The binder covers a surface of the bacterial molybdopterin synthase catalytic subunit made of helices, strands and loops, where aromatic and other nonpolar side chains lie among glutamates and lysines.

Target sequence: MTDIQIAVQEQPFDQNAVYQWLSEQHSIGATVIFVGKVRDLNLGDEVSSLYLEHYPAMTEKALNEIVAQAKVRWDIQRVSVIHRVGLLQTGDEIVLVGVSSAHRGDAYHANEFIMDFLKSKAPFWKKEQTNQGERWIEARESDKEALEKW

Starting minibinder sequence: SSSNMTPEERRKKEIARLMYMIIVMTNFLLQYIEHPEIRAALKEMKEKARDLEKNRKELAEIRQKLIDKRHFLDEEMRNHLNGLIEVAKQYLAL

The two are predicted to dock like this:
């Protein structure tokens, strides 16, 4: 009966199952899904794996509030936010944000809003394994700048 | 691999991890905590965490300021602040 799915997990997620749930109701006219993946290059180096950590209680609060803000701003039917943590390999999916609504404008805007705030505000930190060794990745200034349009 | 690391290399990697934890947790807390003195201490901790070893003494002092003032927060925010206080303690025990 819930219209919100928020999960932080080590296990892969099933995009097809998420799409079916997001689109289940006949009142839904649009579904927008974003999936982020581990790329093979970052900062000019070959990336073989990514290790994501988080502080669970803080992550839960941040994701719930981002989704709550999106639901205030747009007329959303269902929302799915699934973020992976732990060890991920190149090509693995990291995050899914899905939004369904009666009309496509709400779905597009809410999806972009959630992703922009997730990248900037959610308390994840990550370590890359590259061909040059391990390194921790700092938040990018472009992630903070993306919030300015909201 | 972690099995090949010297104790000093392992310590340096843990310090780097703790730095990012502290920075991320202070940024989170600053979204919600309104108390001016606690906010000031969080901003100081974020700044000093950029070089934990150089700023070890300052970090311990800031941690104590947070301990002294956490009673001003409601239970939920105090629990989150206590998480940061514990991470700082883990660093100081290294």

All structures and outcomes here come from computer prediction, not from experiment. Each variant is compared with the parent sequence, the best design up to that point.

What happens with methionine in place of Arg17 and leucine in place of Tyr20, in the binder's first helix?

Predicted binding is far weaker, and the variant cannot be placed reliably. In the parent, Arg17 forms a salt bridge with target Glu53, and both residues rest against target Trp136. Losing the charge, the ring or both could be responsible.

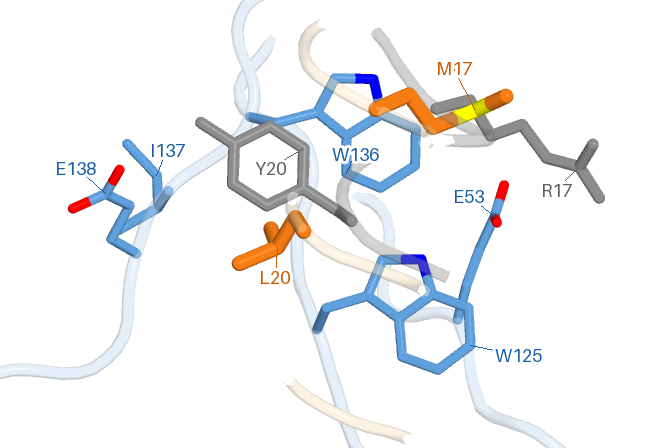
Methionine and leucine (orange) in place of Arg17 and Tyr20 (gray), with target Glu53, Trp125, Trp136 and Glu138 (blue). In every panel, a dashed line is a polar contact in that particular model; the discussion ignores those that don't recur across predictions.

How does phenylalanine in place of Leu29 fare?

It scores far below the parent sequence, with no dependable binding position. Leu29, in the first helix, touches target Met58, where a rigid ring may be too bulky.

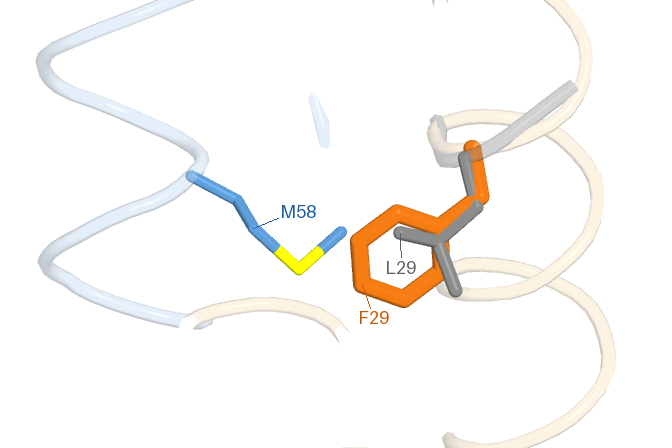
Phenylalanine in place of Leu29, with target Met58.

What does alanine in place of Val87, in the fourth helix, do?

The predicted effect is positive, and the mutation is kept. Neither residue touches the target consistently, but binder Val24 gains contact with target Phe124, and binder His80 with target Lys61. The smaller side chain may let the helices settle differently.

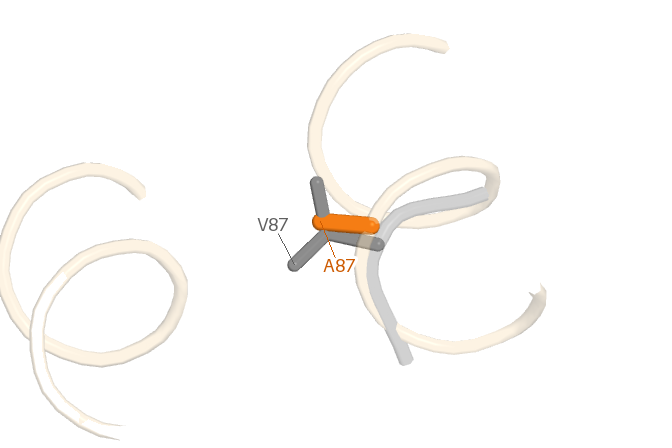
Alanine in place of Val87, with no target residue near enough to draw.

What about tyrosine in place of Val24, with alanine in place of Gln31?

The pair is predicted to destabilize the complex greatly. Tyr24 hydrogen-bonds to the backbone of target Ala139 but loses valine's contact with Phe124. Ala31 gives up target Lys121, and binder Glu76 no longer packs against target Lys61. The large ring may displace the first helix, though neither mutation is tested alone.

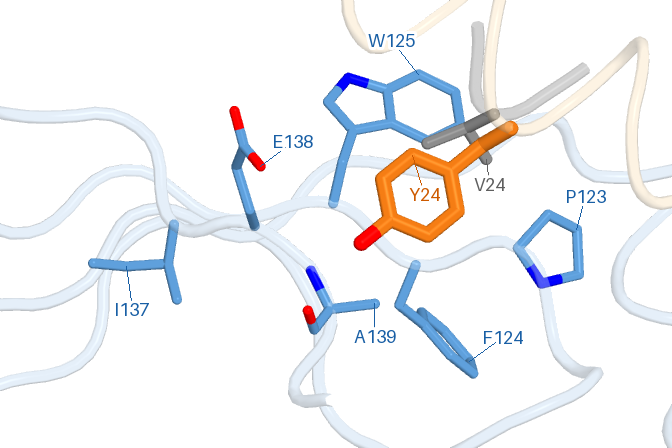
Tyrosine in place of Val24, with target Pro123, Phe124, Trp125 and Ala139.

What follows from aspartate in place of Tyr20?

Predicted binding is much weaker, and no trustworthy arrangement emerges. The parent's ring lies against target Trp136 and Glu138. Aspartate probably forfeits that packing while bringing negative charge near the glutamate.

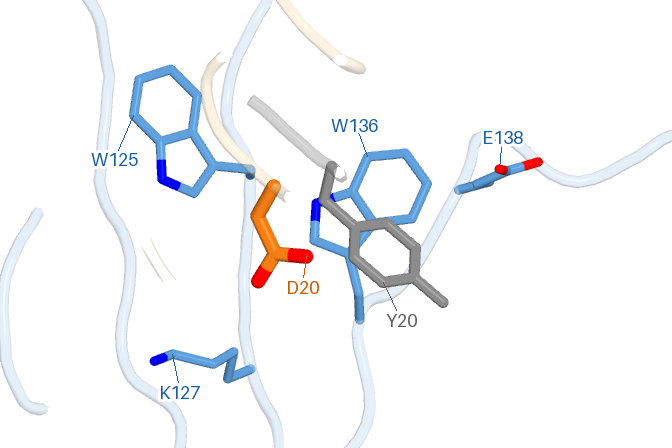
Aspartate in place of Tyr20, with target Trp125, Lys127, Trp136 and Glu138.

How does alanine in place of Val24 compare?

It scores about level with the parent. Alanine still meets target Pro123 and Trp125, although it misses Phe124, suggesting that a small nonpolar group suffices.

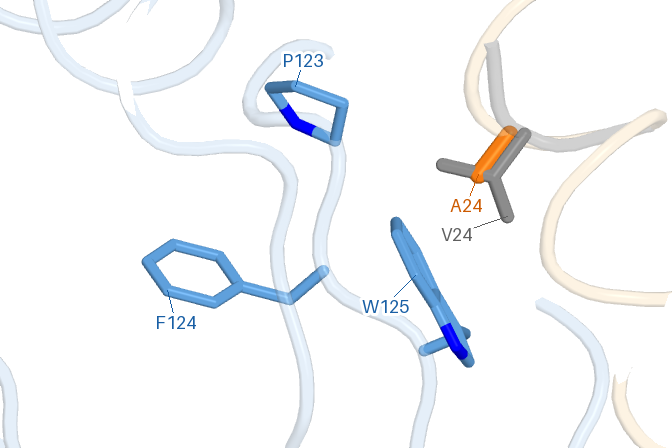
Alanine in place of Val24, with target Pro123, Phe124 and Trp125.

What is the effect of alanine in place of Gly83, in the fourth helix?

Predicted binding is much stronger, and this variant becomes the parent sequence. Glycine only grazes target Tyr55, whereas alanine sits against it. The added methyl group probably fills a gap and may steady the helix, outweighing the contacts lost between binder Leu29 and target Met58, and binder His80 and target Lys61.

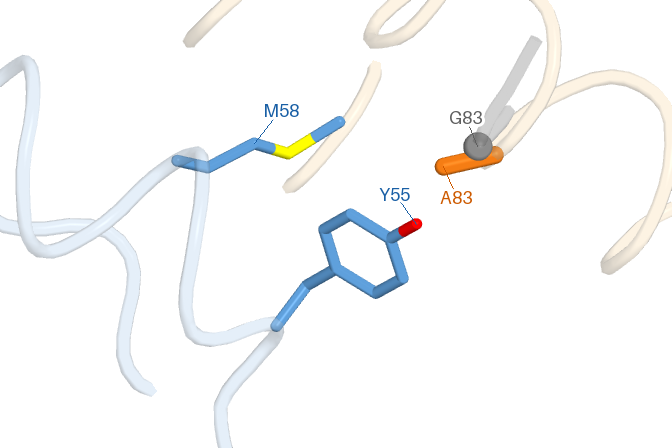
Alanine in place of Gly83, with target Tyr55 and Met58.

Does aspartate in place of Lys13, in the first helix, matter?

The predicted effect is roughly neutral. Lysine's salt bridge to target Glu134 gives way to neighboring like charges, but aspartate pairs with target Lys127 and hydrogen-bonds to Trp136, which may compensate.

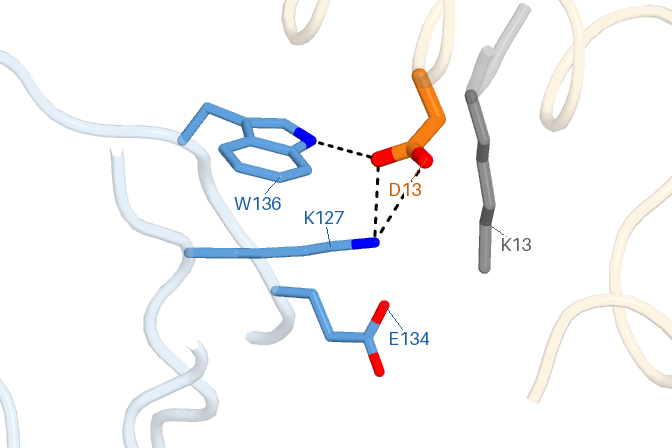
Aspartate in place of Lys13, with target Lys127, Glu134 and Trp136.

What comes of lysine in place of Arg17, plus isoleucine in place of Ala83?

This variant scores far below the parent, and its position on the target is uncertain. Lysine may not reproduce arginine's fit against target Glu53 and Trp136, or isoleucine may crowd target Tyr55. The two effects cannot be separated.

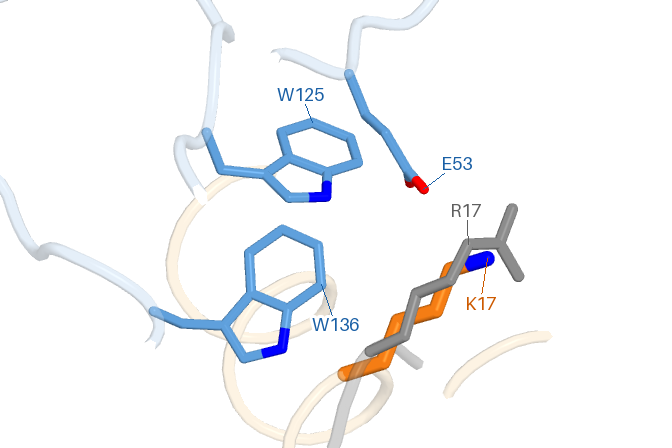
Lysine in place of Arg17, with target Glu53, Trp125 and Trp136.

And glutamine in place of Leu94?

Predicted binding is essentially unchanged. This position lies in the binder's tail, where neither side chain makes lasting contact with the target.

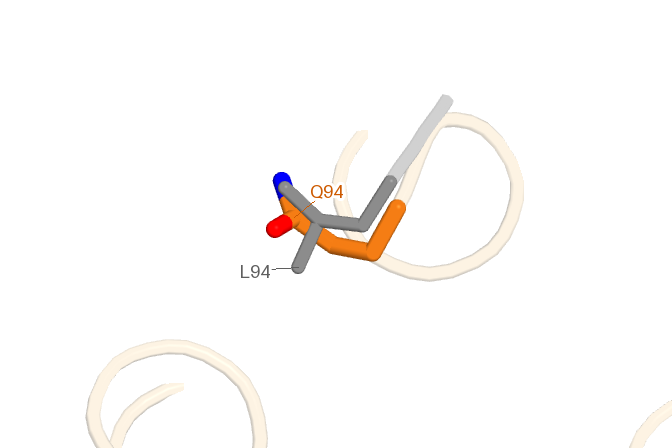
Glutamine in place of Leu94, with no target residue near enough to draw.

How does the complex respond to lysine in place of Met21?

Its predicted stability stays about the same. Either side chain reaches from the first helix to target Trp125, so lysine's hydrocarbon stem probably stands in for methionine.

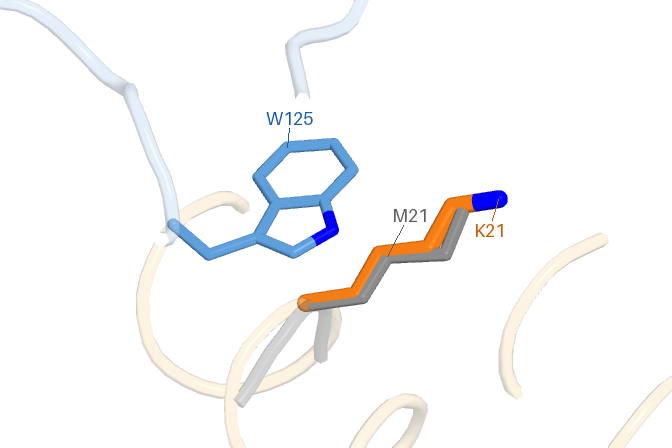
Lysine in place of Met21, with target Trp125.

What happens with arginine in place of Tyr32 and phenylalanine in place of His80?

Together they are predicted to stabilize the complex, and both are carried forward. In the first helix, Arg32 trades tyrosine's packing against target Lys61 and Glu65 for a salt bridge with Glu65. In the fourth, Phe80 keeps histidine's contacts with target Ala57 and Met58 and adds Lys61. The charge pair, the more hydrophobic ring or both may explain the gain.

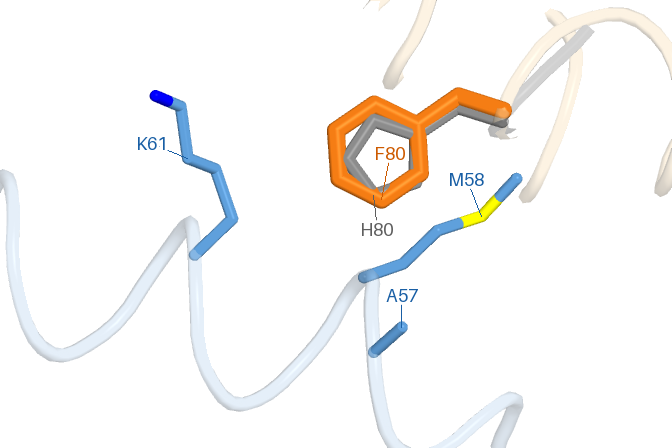
Phenylalanine in place of His80, with target Ala57, Met58 and Lys61.

What about glutamate in place of both Arg17 and Met21?

The predicted effect is negative. Contacts with target Trp136 and Trp125 persist, but Glu17 faces target Glu53 with a like charge where arginine forms a salt bridge. Repulsion is a plausible cause, though Glu21 may contribute.

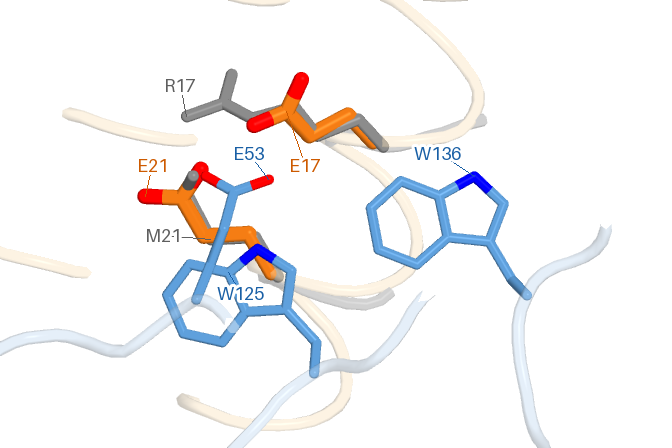
Glutamates in place of Arg17 and Met21, with target Glu53, Trp125 and Trp136.

How do phenylalanine in place of Tyr20 and aspartate in place of Gln31 fare?

The variant scores on a par with the parent. Phe20 retains target Trp136 and Glu138 and adds Ile137, while Asp31 forms a salt bridge with target Lys121, which glutamine only brushes. Unless the effects cancel, tyrosine's hydroxyl seems dispensable.

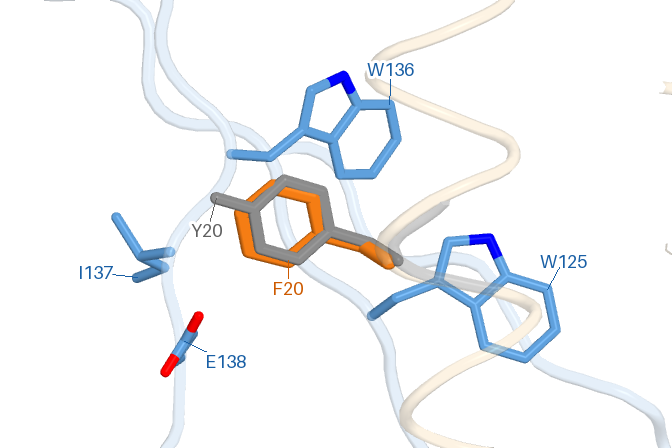
Phenylalanine in place of Tyr20, with target Trp125, Trp136, Ile137 and Glu138.

What does tryptophan in place of Arg17 do?

Predicted binding is weaker. Tryptophan keeps contact with target Glu53 and Trp136 and adds Trp125, but the salt bridge disappears, as does the packing of binder Lys13 against target Glu134. Extra aromatic surface apparently cannot replace the charge pair.

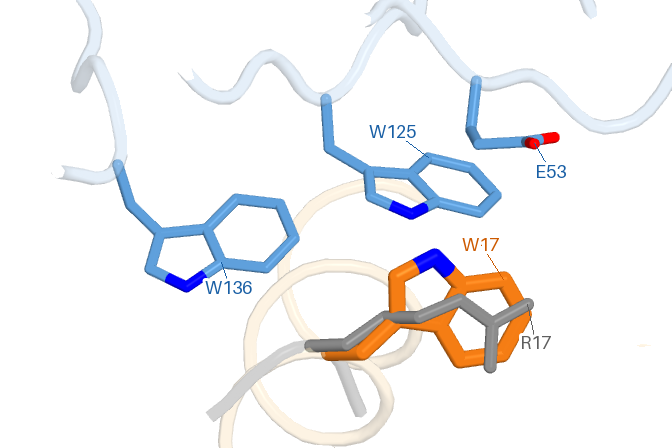
Tryptophan in place of Arg17, with target Glu53, Trp125 and Trp136.

What is the effect of glutamate in place of Gln31?

Predicted binding hardly changes. A glancing contact with target Lys121 becomes packing and a salt bridge, whose benefit may be offset by the cost of shedding water from the charges.

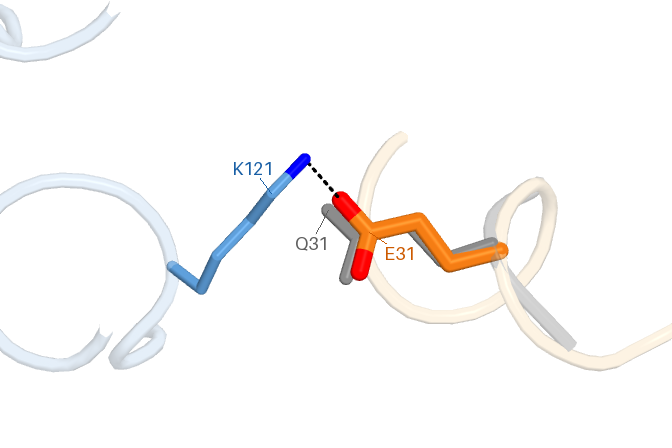
Glutamate in place of Gln31, with target Lys121.

Which design comes out best?

It has arginine in place of Tyr32, phenylalanine in place of His80, and alanine in place of both Gly83 and Val87. It scores far above the start, with a confidently predicted interface.

Its sequence: SSSNMTPEERRKKEIARLMYMIIVMTNFLLQRIEHPEIRAALKEMKEKARDLEKNRKELAEIRQKLIDKRHFLDEEMRNFLNALIEAAKQYLAL

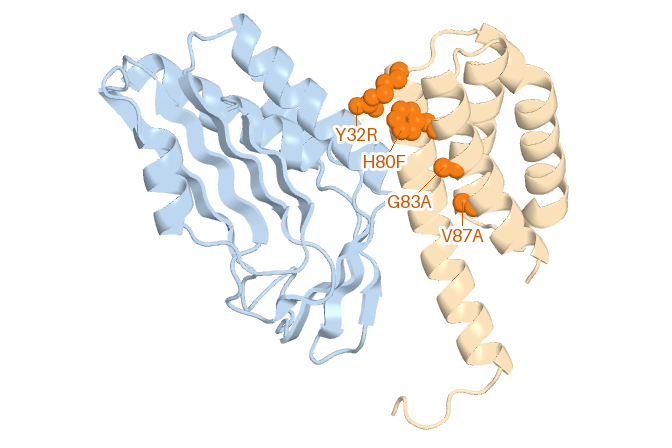
The final complex, with the target pale blue, the binder pale orange and side chains that differ from the start as orange spheres.

What does this target want from a binder?

The predictions favor a nonpolar face on the binder's first and fourth helices, edged with charges. In the first helix, they prefer arginine at 17 for target Glu53 and Trp136, an aromatic ring at 20 for Trp136, and a small nonpolar residue at 24 for Pro123 and Trp125. Binder Met25 and Phe28, never varied, cover target Met58. In the fourth, they favor alanine at 83 against target Tyr55, and alanine at 87, seemingly for indirect reasons. Binder Phe80 over target Ala57, Met58 and Lys61 is favored jointly with binder Arg32 opposite target Glu65.

Binder positions 13, 21, 31 and 94 tolerate some change. The predictions argue against tryptophan at 17, aspartate at 20 and phenylalanine at 29. From combined mutations only, they also caution against other replacements of Arg17 and against bulky residues at 24 and 83.